Side-chain swaps in a nanobody against a bacterial Rieske protein

The target is a bacterial Rieske domain-containing protein: MIVPLCSKEDFTENSMLEIVHDGHSYLVAKVEDEFFVVDNMCSHEDSELILGCLKDKTIKCSLHGSYFDLETGEALNEPADEPIKAYKTFMKDNNICIEL

The starting nanobody, numbered sequentially along its chain, is: QVQLVESGGGVVQTGDSLMLSCTVSGHTSGITEVGWFRQTPRKQREFVAAIEIEYDVLIYGNSVKGRFTVSRDNAKNMVYLRMNSLKPEDTAVYFCAVVVGSDPISIRVEKFDYWGQGTQVTVSS

A model of the two together, with the target as the first chain:
């Protein structure tokens, strides 16, 4: 199922939005001209990634400072040691979409 | 014509919760998104939260993250904004608004076609 999450026009450079669908929270991030979608929950703690900071193509968890790769979801440093889910994104009619 | 009526505003204290309602009536068949915005005297209208109708996609503004929840009741043509952990900076006139017939999901003020008259929320310290 293809789900449109938000419009690409809703972002400034290097910004993020929280999107909720079917009870699941997603982080949609724009980094330069690229868009990434990951789970909005840090794998180490029950902390929302929307509260963190973007740095290049990574997201820093605000609680303990772990970075996750936005493209792959991989945890890049301790204390996080499990990845977050990263979603393949594509554009449909100016909406950023994922396939579920 | 779509008509929107907000209700549930009032004066509350810091830390309180409040639920706003938006009743959507008239020619509603083309509505694709219902959103909440707020405005203080010195600022433009700020996006608060929205719900996209076809997929039930919920969108939240960064200033309200983790504190506000948008929901709807299709049987009553109502959309709700549940506001928890209210702060003095949440003081504003709150508006509901709708998008008719647009394909893109949007948080931008200029994309919303019809607006309610607003309800005042005042949060005392």
């Amino acid at each position: 199922m293809i789900v449109p999450l938000c419009s690409k026009e809703d972002f400034t450079e290097n910004s993020m939005l929280e999107i909720v669908h079917d009870g699941h929270s997603y982080l949609v991030a724009k980094v330069e001209d690229e868009f990434f979608v990951v789970d909005n929950m840090c794998s180490h703690e029950d902390s929302e990634l929307i509260l963190g900071c973007l740095k290049d193509k990574t997201i820093k968890c605000s609680l303990h400072g772990s970075y996750f790769d936005l493209e792959t979801g991989e945890a890049l440093n301790e204390p996080a040691d499990e990845p977050i889910k990263a979603y393949k994104t594509f554009m449909k009619d100016n909406n950023i979409c994922i396939e579920l | 014509q779509v008509q929107l009526v907000e209700s549930g505003g009032g004066v509350v204290q810091t830390g309180d919760s409040l639920m706003l309602s938006c009743t959507v009536s008239g020619h509603t068949s083309g509505i694709t998104e219902v959103g909440w915005f707020r405005q203080t005297p010195r600022k433009q209208r700020e996006f608060v939260a929205a719900i996209e109708i076809e997929y039930d996609v919920l969108i939240y503004g960064n200033s309200v993250k983790g504190r506000f929840t948008v929901s709807r009741d299709n049987a009553k043509n109502m959309v709700y904004l549940r506001m928890n952990s209210l702060k003095p900076e949440d003081t504003a006139v709150y508006f509901c608004a709708v998008v008719v017939g647009s394909d893109p999901i949007s948080i931008r003020v200029e994309k919303f076609d019809y607006w309610g008259q607003g309800t005042q929320v005042t949060v005392s310290s």

All structures and effects described here are computed predictions rather than measurements, and real binding may differ.

Once Pro104→Asp and Ser106→Gly are introduced into the binder's CDR3, the predicted interaction strengthens. Proline only grazes the target, whereas aspartate hydrogen-bonds to target Asn94, though it also lies near the like-charged Asp93. Position 106 brushes target Asp10 before and after. The new bond may help, but neither swap is tested alone. This mutant becomes the baseline.

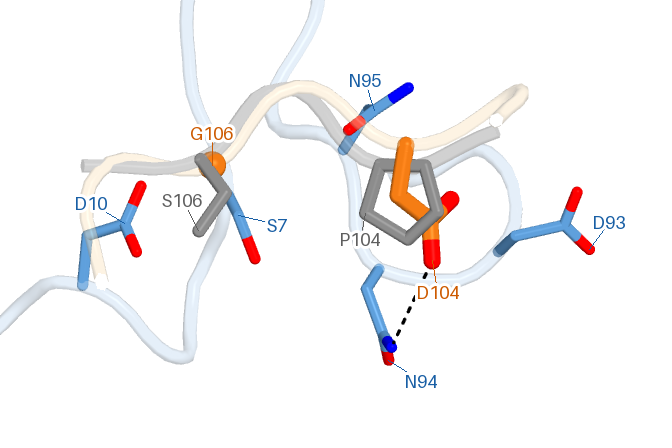
Pro104→Asp and Ser106→Gly near target Ser7, Asp10, Asp93, Asn94 and Asn95, with old side chains gray, new ones orange and target residues blue. Each close-up shows one of several predicted models, with close polar atoms joined by dashes; the discussion ignores those that don't recur across predictions.

Tyr55→Met with Ile59→Val, both in CDR2, is flagged for a possible loss of predicted affinity. Methionine keeps tyrosine's contact with target Met1 and Pro4 and its backbone hydrogen bond to His21, while valine still meets target Ile19. Unchanged partners leave the loss unexplained, and the pair is dropped.

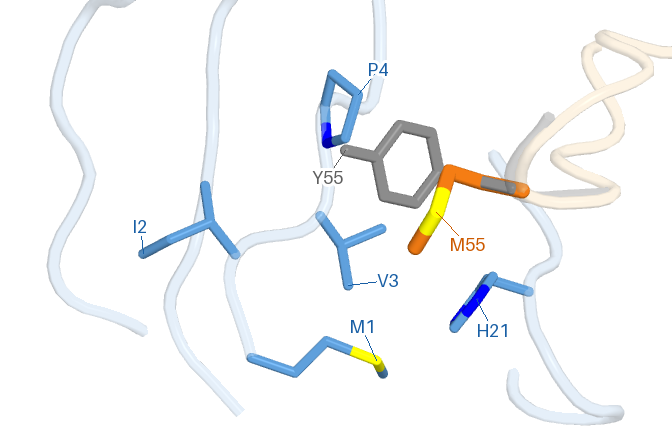
Tyr55→Met beside target Met1, Pro4 and His21.

With Ile107→Tyr in CDR3, modelled binding weakens. Tyrosine retains isoleucine's contacts with target Asp10 and Leu17 and adds a hydrogen bond to the Asp10 backbone. Elsewhere, binder Tyr55, Tyr60 and Asp104 lose contact with target Met1, Val20 and Asn94, respectively. The ring may be too bulky to fit comfortably, and isoleucine stays.

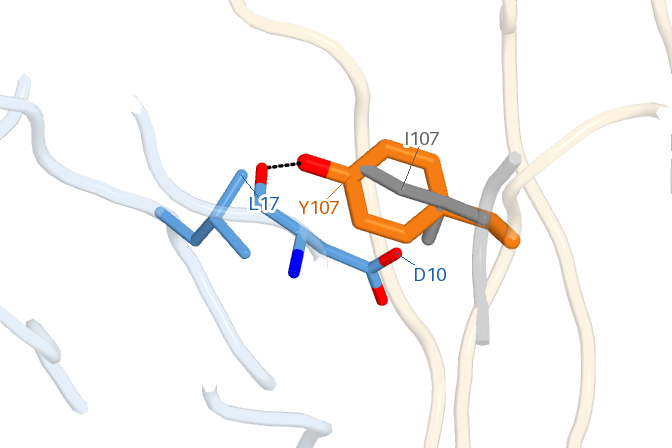
Ile107→Tyr beside target Asp10 and Leu17.

Carrying Gly106→His, the binder is expected to attach far less firmly. Histidine, like glycine, only skims target Asp10, so the direct contacts do not account for the drop. Possibly this part of CDR3 accommodates only a small residue. The baseline stands.

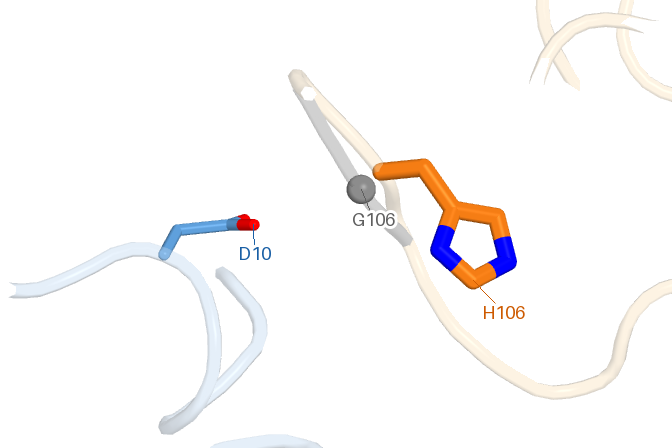
Gly106→His near target Asp10.

Val57→Ala in CDR2 seems to diminish predicted affinity sharply. Valine rests against Leu5 and His21 on the target's strands, and without it the model cannot place the binder reliably. Alanine lacks valine's branching methyl groups and probably leaves this surface poorly covered. Valine is retained.

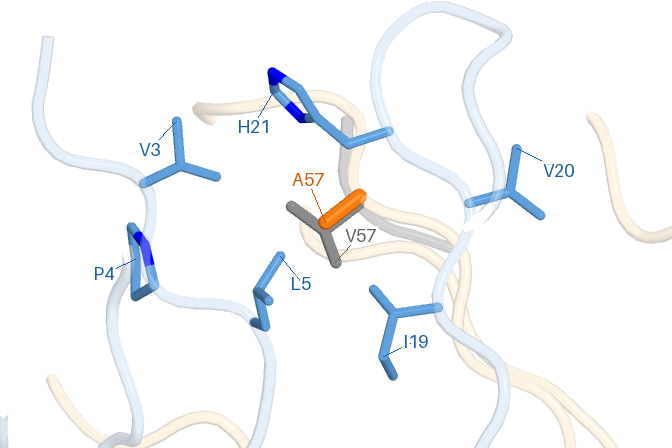
Val57→Ala among target Pro4, Leu5, Ile19 and His21.

Once Tyr55→Phe, Leu58→Lys, Ile107→Leu and Arg108→Phe are introduced, the computed interaction weakens greatly, and the binding mode becomes uncertain. In the baseline, Leu58 lies against target Val20, bonded backbone to backbone, and Arg108 forms a salt bridge with target Glu9. The mutant puts a charge at the former site and removes one from the latter, while also altering the residues facing target Pro4 and Asp10. No single swap can be blamed, and none is kept.

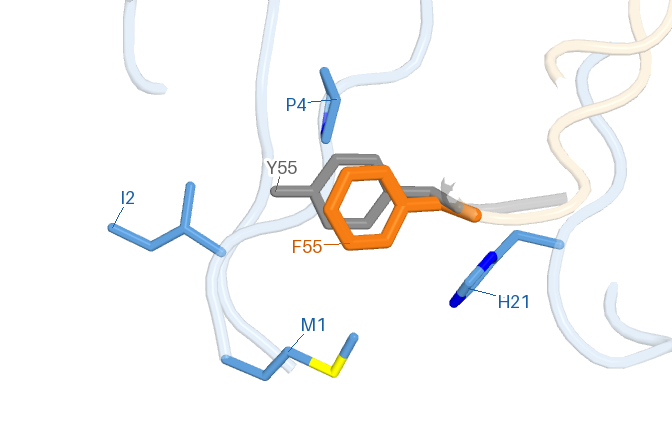
Tyr55→Phe near target Met1, Pro4 and His21, with the mutant laid onto the baseline's pose.

Ile107→Val is flagged for a possible gain in predicted affinity. Valine preserves the backbone hydrogen bond and close contact with target Asp10 but no longer reaches Leu17. Binder Tyr55, Lys65 and Asp104 also let go of target Met1, Leu51 and Asn94, respectively, so the contacts offer no clear reason for the gain. Taken with the tyrosine result, it suggests that a compact side chain suits position 107. This is the new baseline.

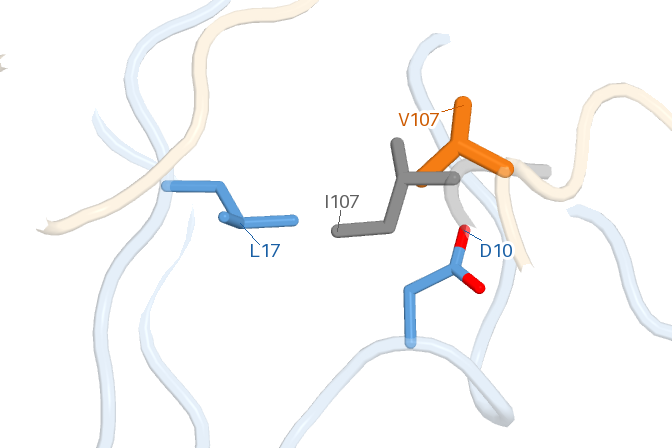
Ile107→Val beside target Asp10 and Leu17.

With Tyr55→Pro and Asp104→Asn, predicted binding weakens severely, and no dependable arrangement of the complex emerges. Tyr55 had covered target Pro4 and hydrogen-bonded through its backbone to His21, an arrangement that proline's constrained ring could distort. Asparagine removes a negative charge that lay near target Glu9, but any benefit is hidden in the pair. Both are discarded.

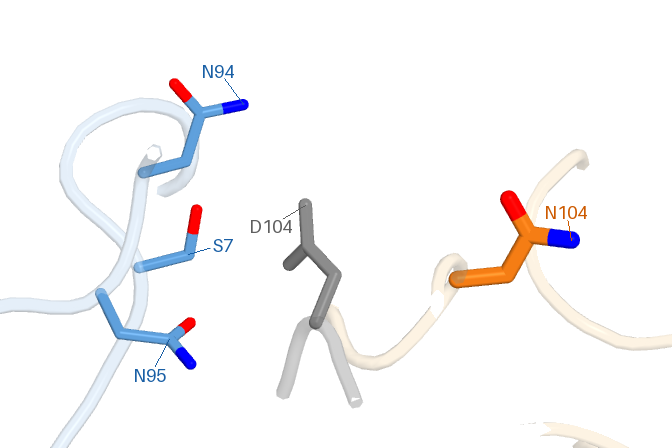
Asp104→Asn near target Ser7, Asn94 and Asn95, with the mutant superimposed on the baseline's pose.

Carrying Ile59→Leu, Asp103→Met, Asp104→Val and Gly106→Ser, the binder is predicted to hold on much less firmly. In the baseline, Ile59 meets target Ile19 and the Asp103 backbone bonds to target Asn95; the mutant's contacts are too uncertain to read. Hydrophobic replacements for both aspartates may suit this polar patch badly, although the effects cannot be separated. The baseline is unchanged.

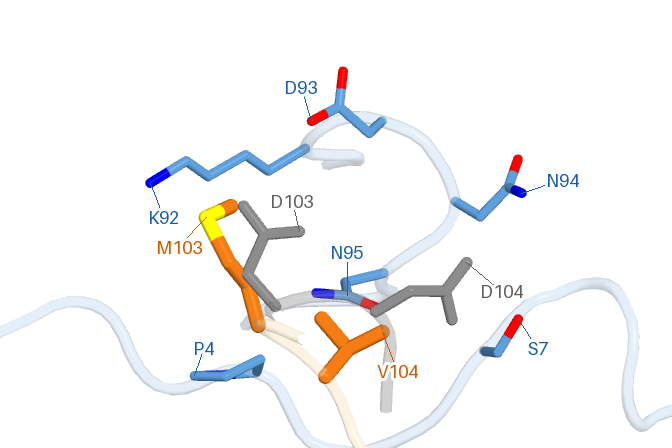
Asp103→Met and Asp104→Val near target Ser7, Asp93, Asn94 and Asn95, with the mutant laid onto the baseline's pose.

Together, Glu33→Arg, Val99→Ala, Gly106→Ser and Arg108→Lys seem to enhance predicted affinity. Positions 33 in CDR1 and 99 in CDR3 make no lasting target contact before or after. The restored Ser106 hydrogen-bonds to target Asp10, and Lys108 stays against target Glu9 without arginine's salt bridge. Nearby, binder Asp104 gains hydrogen bonds to target Ser7 and Asn94, and Asp103 settles against target Asp93, while Ile105 leaves target Leu5. This polar network plausibly helps, but the credit belongs to the whole set, which becomes the baseline.

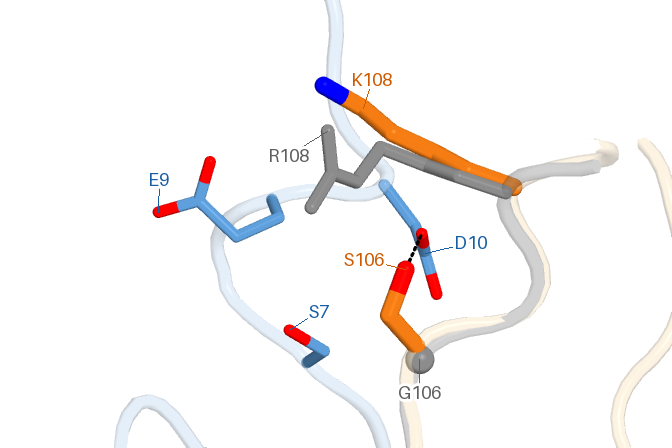
Gly106→Ser and Arg108→Lys beside target Ser7, Glu9 and Asp10.

Once Val57→Arg and Asp104→Tyr are introduced, the modelled interaction weakens markedly. Arginine keeps valine's partners, reaches target Ile19, and hydrogen-bonds to His21 and the Pro4 backbone. However, neighbouring binder Tyr55 loses its hold on those last two residues, and Tyr104 gives up the bonds to target Ser7 and Asn94. A long side chain may gain contacts at a neighbour's expense, though either swap could cause the drop. Neither is kept.

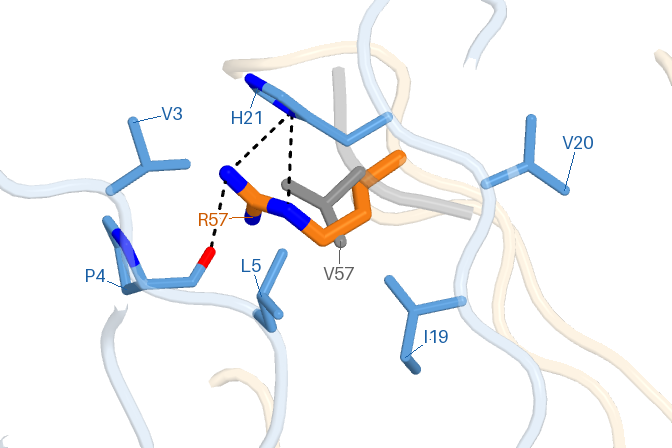
Val57→Arg among target Pro4, Leu5, Ile19 and His21.

Ile59→Ala is flagged for a possible loss of predicted affinity. Isoleucine sits snugly against target Ile19, whereas alanine makes only glancing contact with it and Glu18. Binder Tyr60 also loses its packing against target Glu18. Reduced hydrophobic contact probably outweighs gains elsewhere, such as a bond from binder Lys65 to the target's Ile50 backbone. Isoleucine remains.

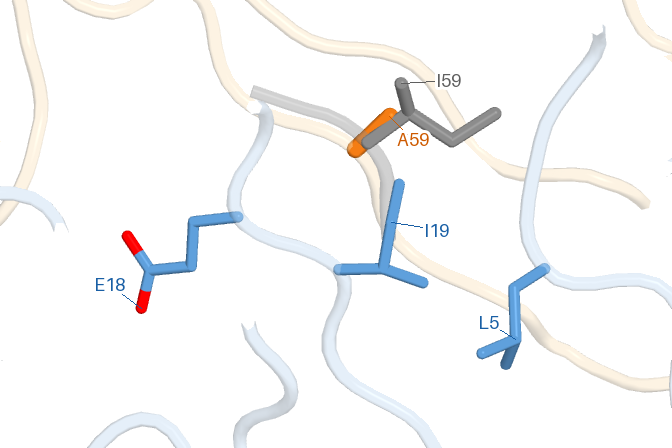
Ile59→Ala near target Leu5, Glu18 and Ile19.

With Ile59→Leu, Asp104→Thr, Ser106→Leu and Val107→Pro, computed binding weakens drastically, leaving no trustworthy placement. Leucine lacks the hydroxyl with which Ser106 can bond to target Asp10, and proline at 107 has no backbone NH to donate. The contacts with target Ile19, Ser7 and Asn94 are also put at risk. Any of these could matter, and the set is dropped.

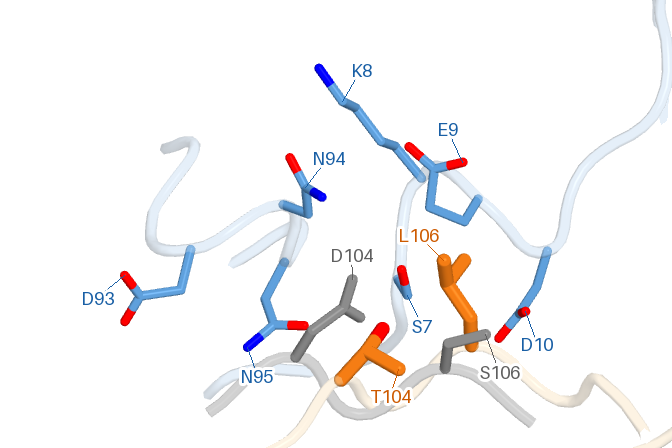
Asp104→Thr and Ser106→Leu near target Ser7, Asp10 and Asn94, with the mutant overlaid on the baseline's pose.

Carrying Asp56→Val, Ile59→Thr, Ile105→Asp and Ser106→Gly, the binder is expected to attach far less firmly, and its position is unresolved. Asp56 had only brushed the target, but Ile59 had met target Ile19, and Ile105 had nestled against target Pro4, Cys6 and Asn95. Making both isoleucines polar is a plausible cause, though not an isolated one, and glycine also forfeits serine's bond to target Asp10. The baseline holds.

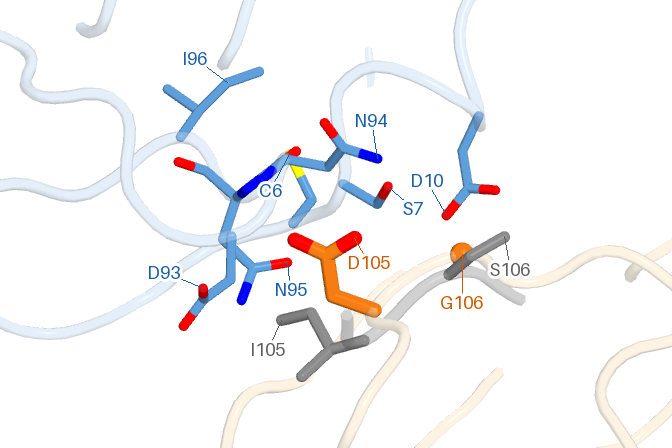
Ile105→Asp and Ser106→Gly near target Cys6, Asp10 and Asn95, with the mutant laid onto the baseline's pose.

Asp104→Tyr alone seems to diminish predicted affinity greatly. Aspartate's hydrogen bonds to target Ser7 and Asn94 vanish, tyrosine finds no stable partner, and binder Asp103 leaves target Asp93. A new bond from binder Ser106 to target Glu9 apparently cannot compensate. This swap could thus explain the earlier loss seen alongside Val57→Arg, leaving arginine's own effect unknown. Aspartate stays.

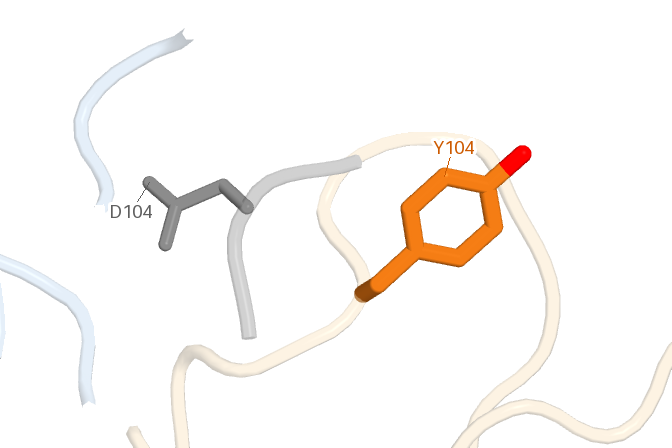
Asp104→Tyr, with the baseline binder laid onto the new pose and no target residue close enough to draw.

Once Val34→Ile is introduced in CDR1, the predicted interaction persists essentially unaltered. Neither side chain makes sustained contact with the target, so an extra methylene group presumably matters little. The swap is not carried forward.

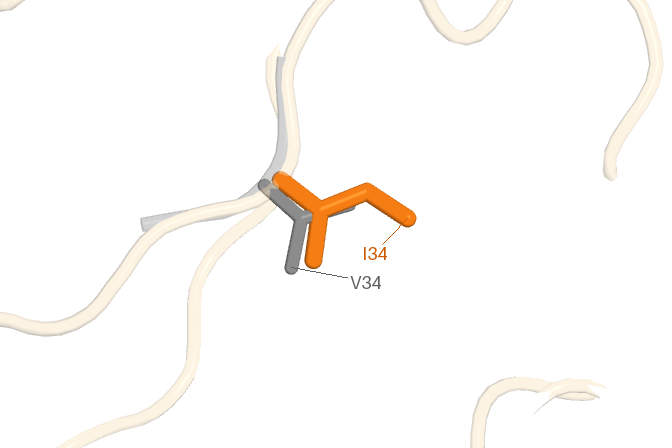
Val34→Ile, with no target residue close enough to draw.

The best design carries Glu33→Arg, Val99→Ala, Pro104→Asp, Ile107→Val and Arg108→Lys, with position 106 back at serine. Its interface is confidently modelled, and it is predicted to bind far better than the starting nanobody.

Its sequence is: QVQLVESGGGVVQTGDSLMLSCTVSGHTSGITRVGWFRQTPRKQREFVAAIEIEYDVLIYGNSVKGRFTVSRDNAKNMVYLRMNSLKPEDTAVYFCAVAVGSDDISVKVEKFDYWGQGTQVTVSS

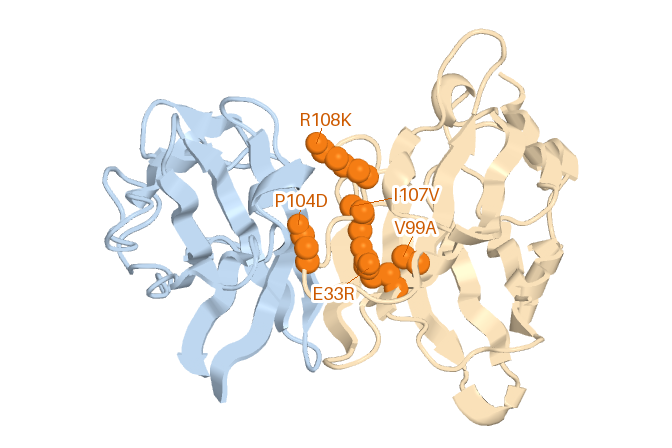
The final complex, with the target pale blue, the binder pale orange and side chains that differ from the start shown as orange spheres.

The predictions favor a binder that grips this target in two places. Along the target's strands, binder Leu58 and Tyr60 pair backbone to backbone with Val20 and Glu18, while Tyr55 covers target Pro4. Here the model prefers branched hydrophobic residues to alanine, with Val57 against target Leu5 and His21 and Ile59 against target Ile19.

In CDR3, the favored arrangement sets hydrophobic Ile105 against target Pro4, Cys6 and Asn95, amid mostly polar neighbours. The binder's Asp103 backbone bonds to target Asn95, Asp104 to target Ser7 and Asn94, and a small Ser106 to target Asp10. Compact Val107 also meets Asp10, and Lys108 lies against target Glu9. The clearest things to avoid are alanine at binder positions 57 and 59 and bulky rings at 104, 106 and 107, each predicted to weaken binding on its own.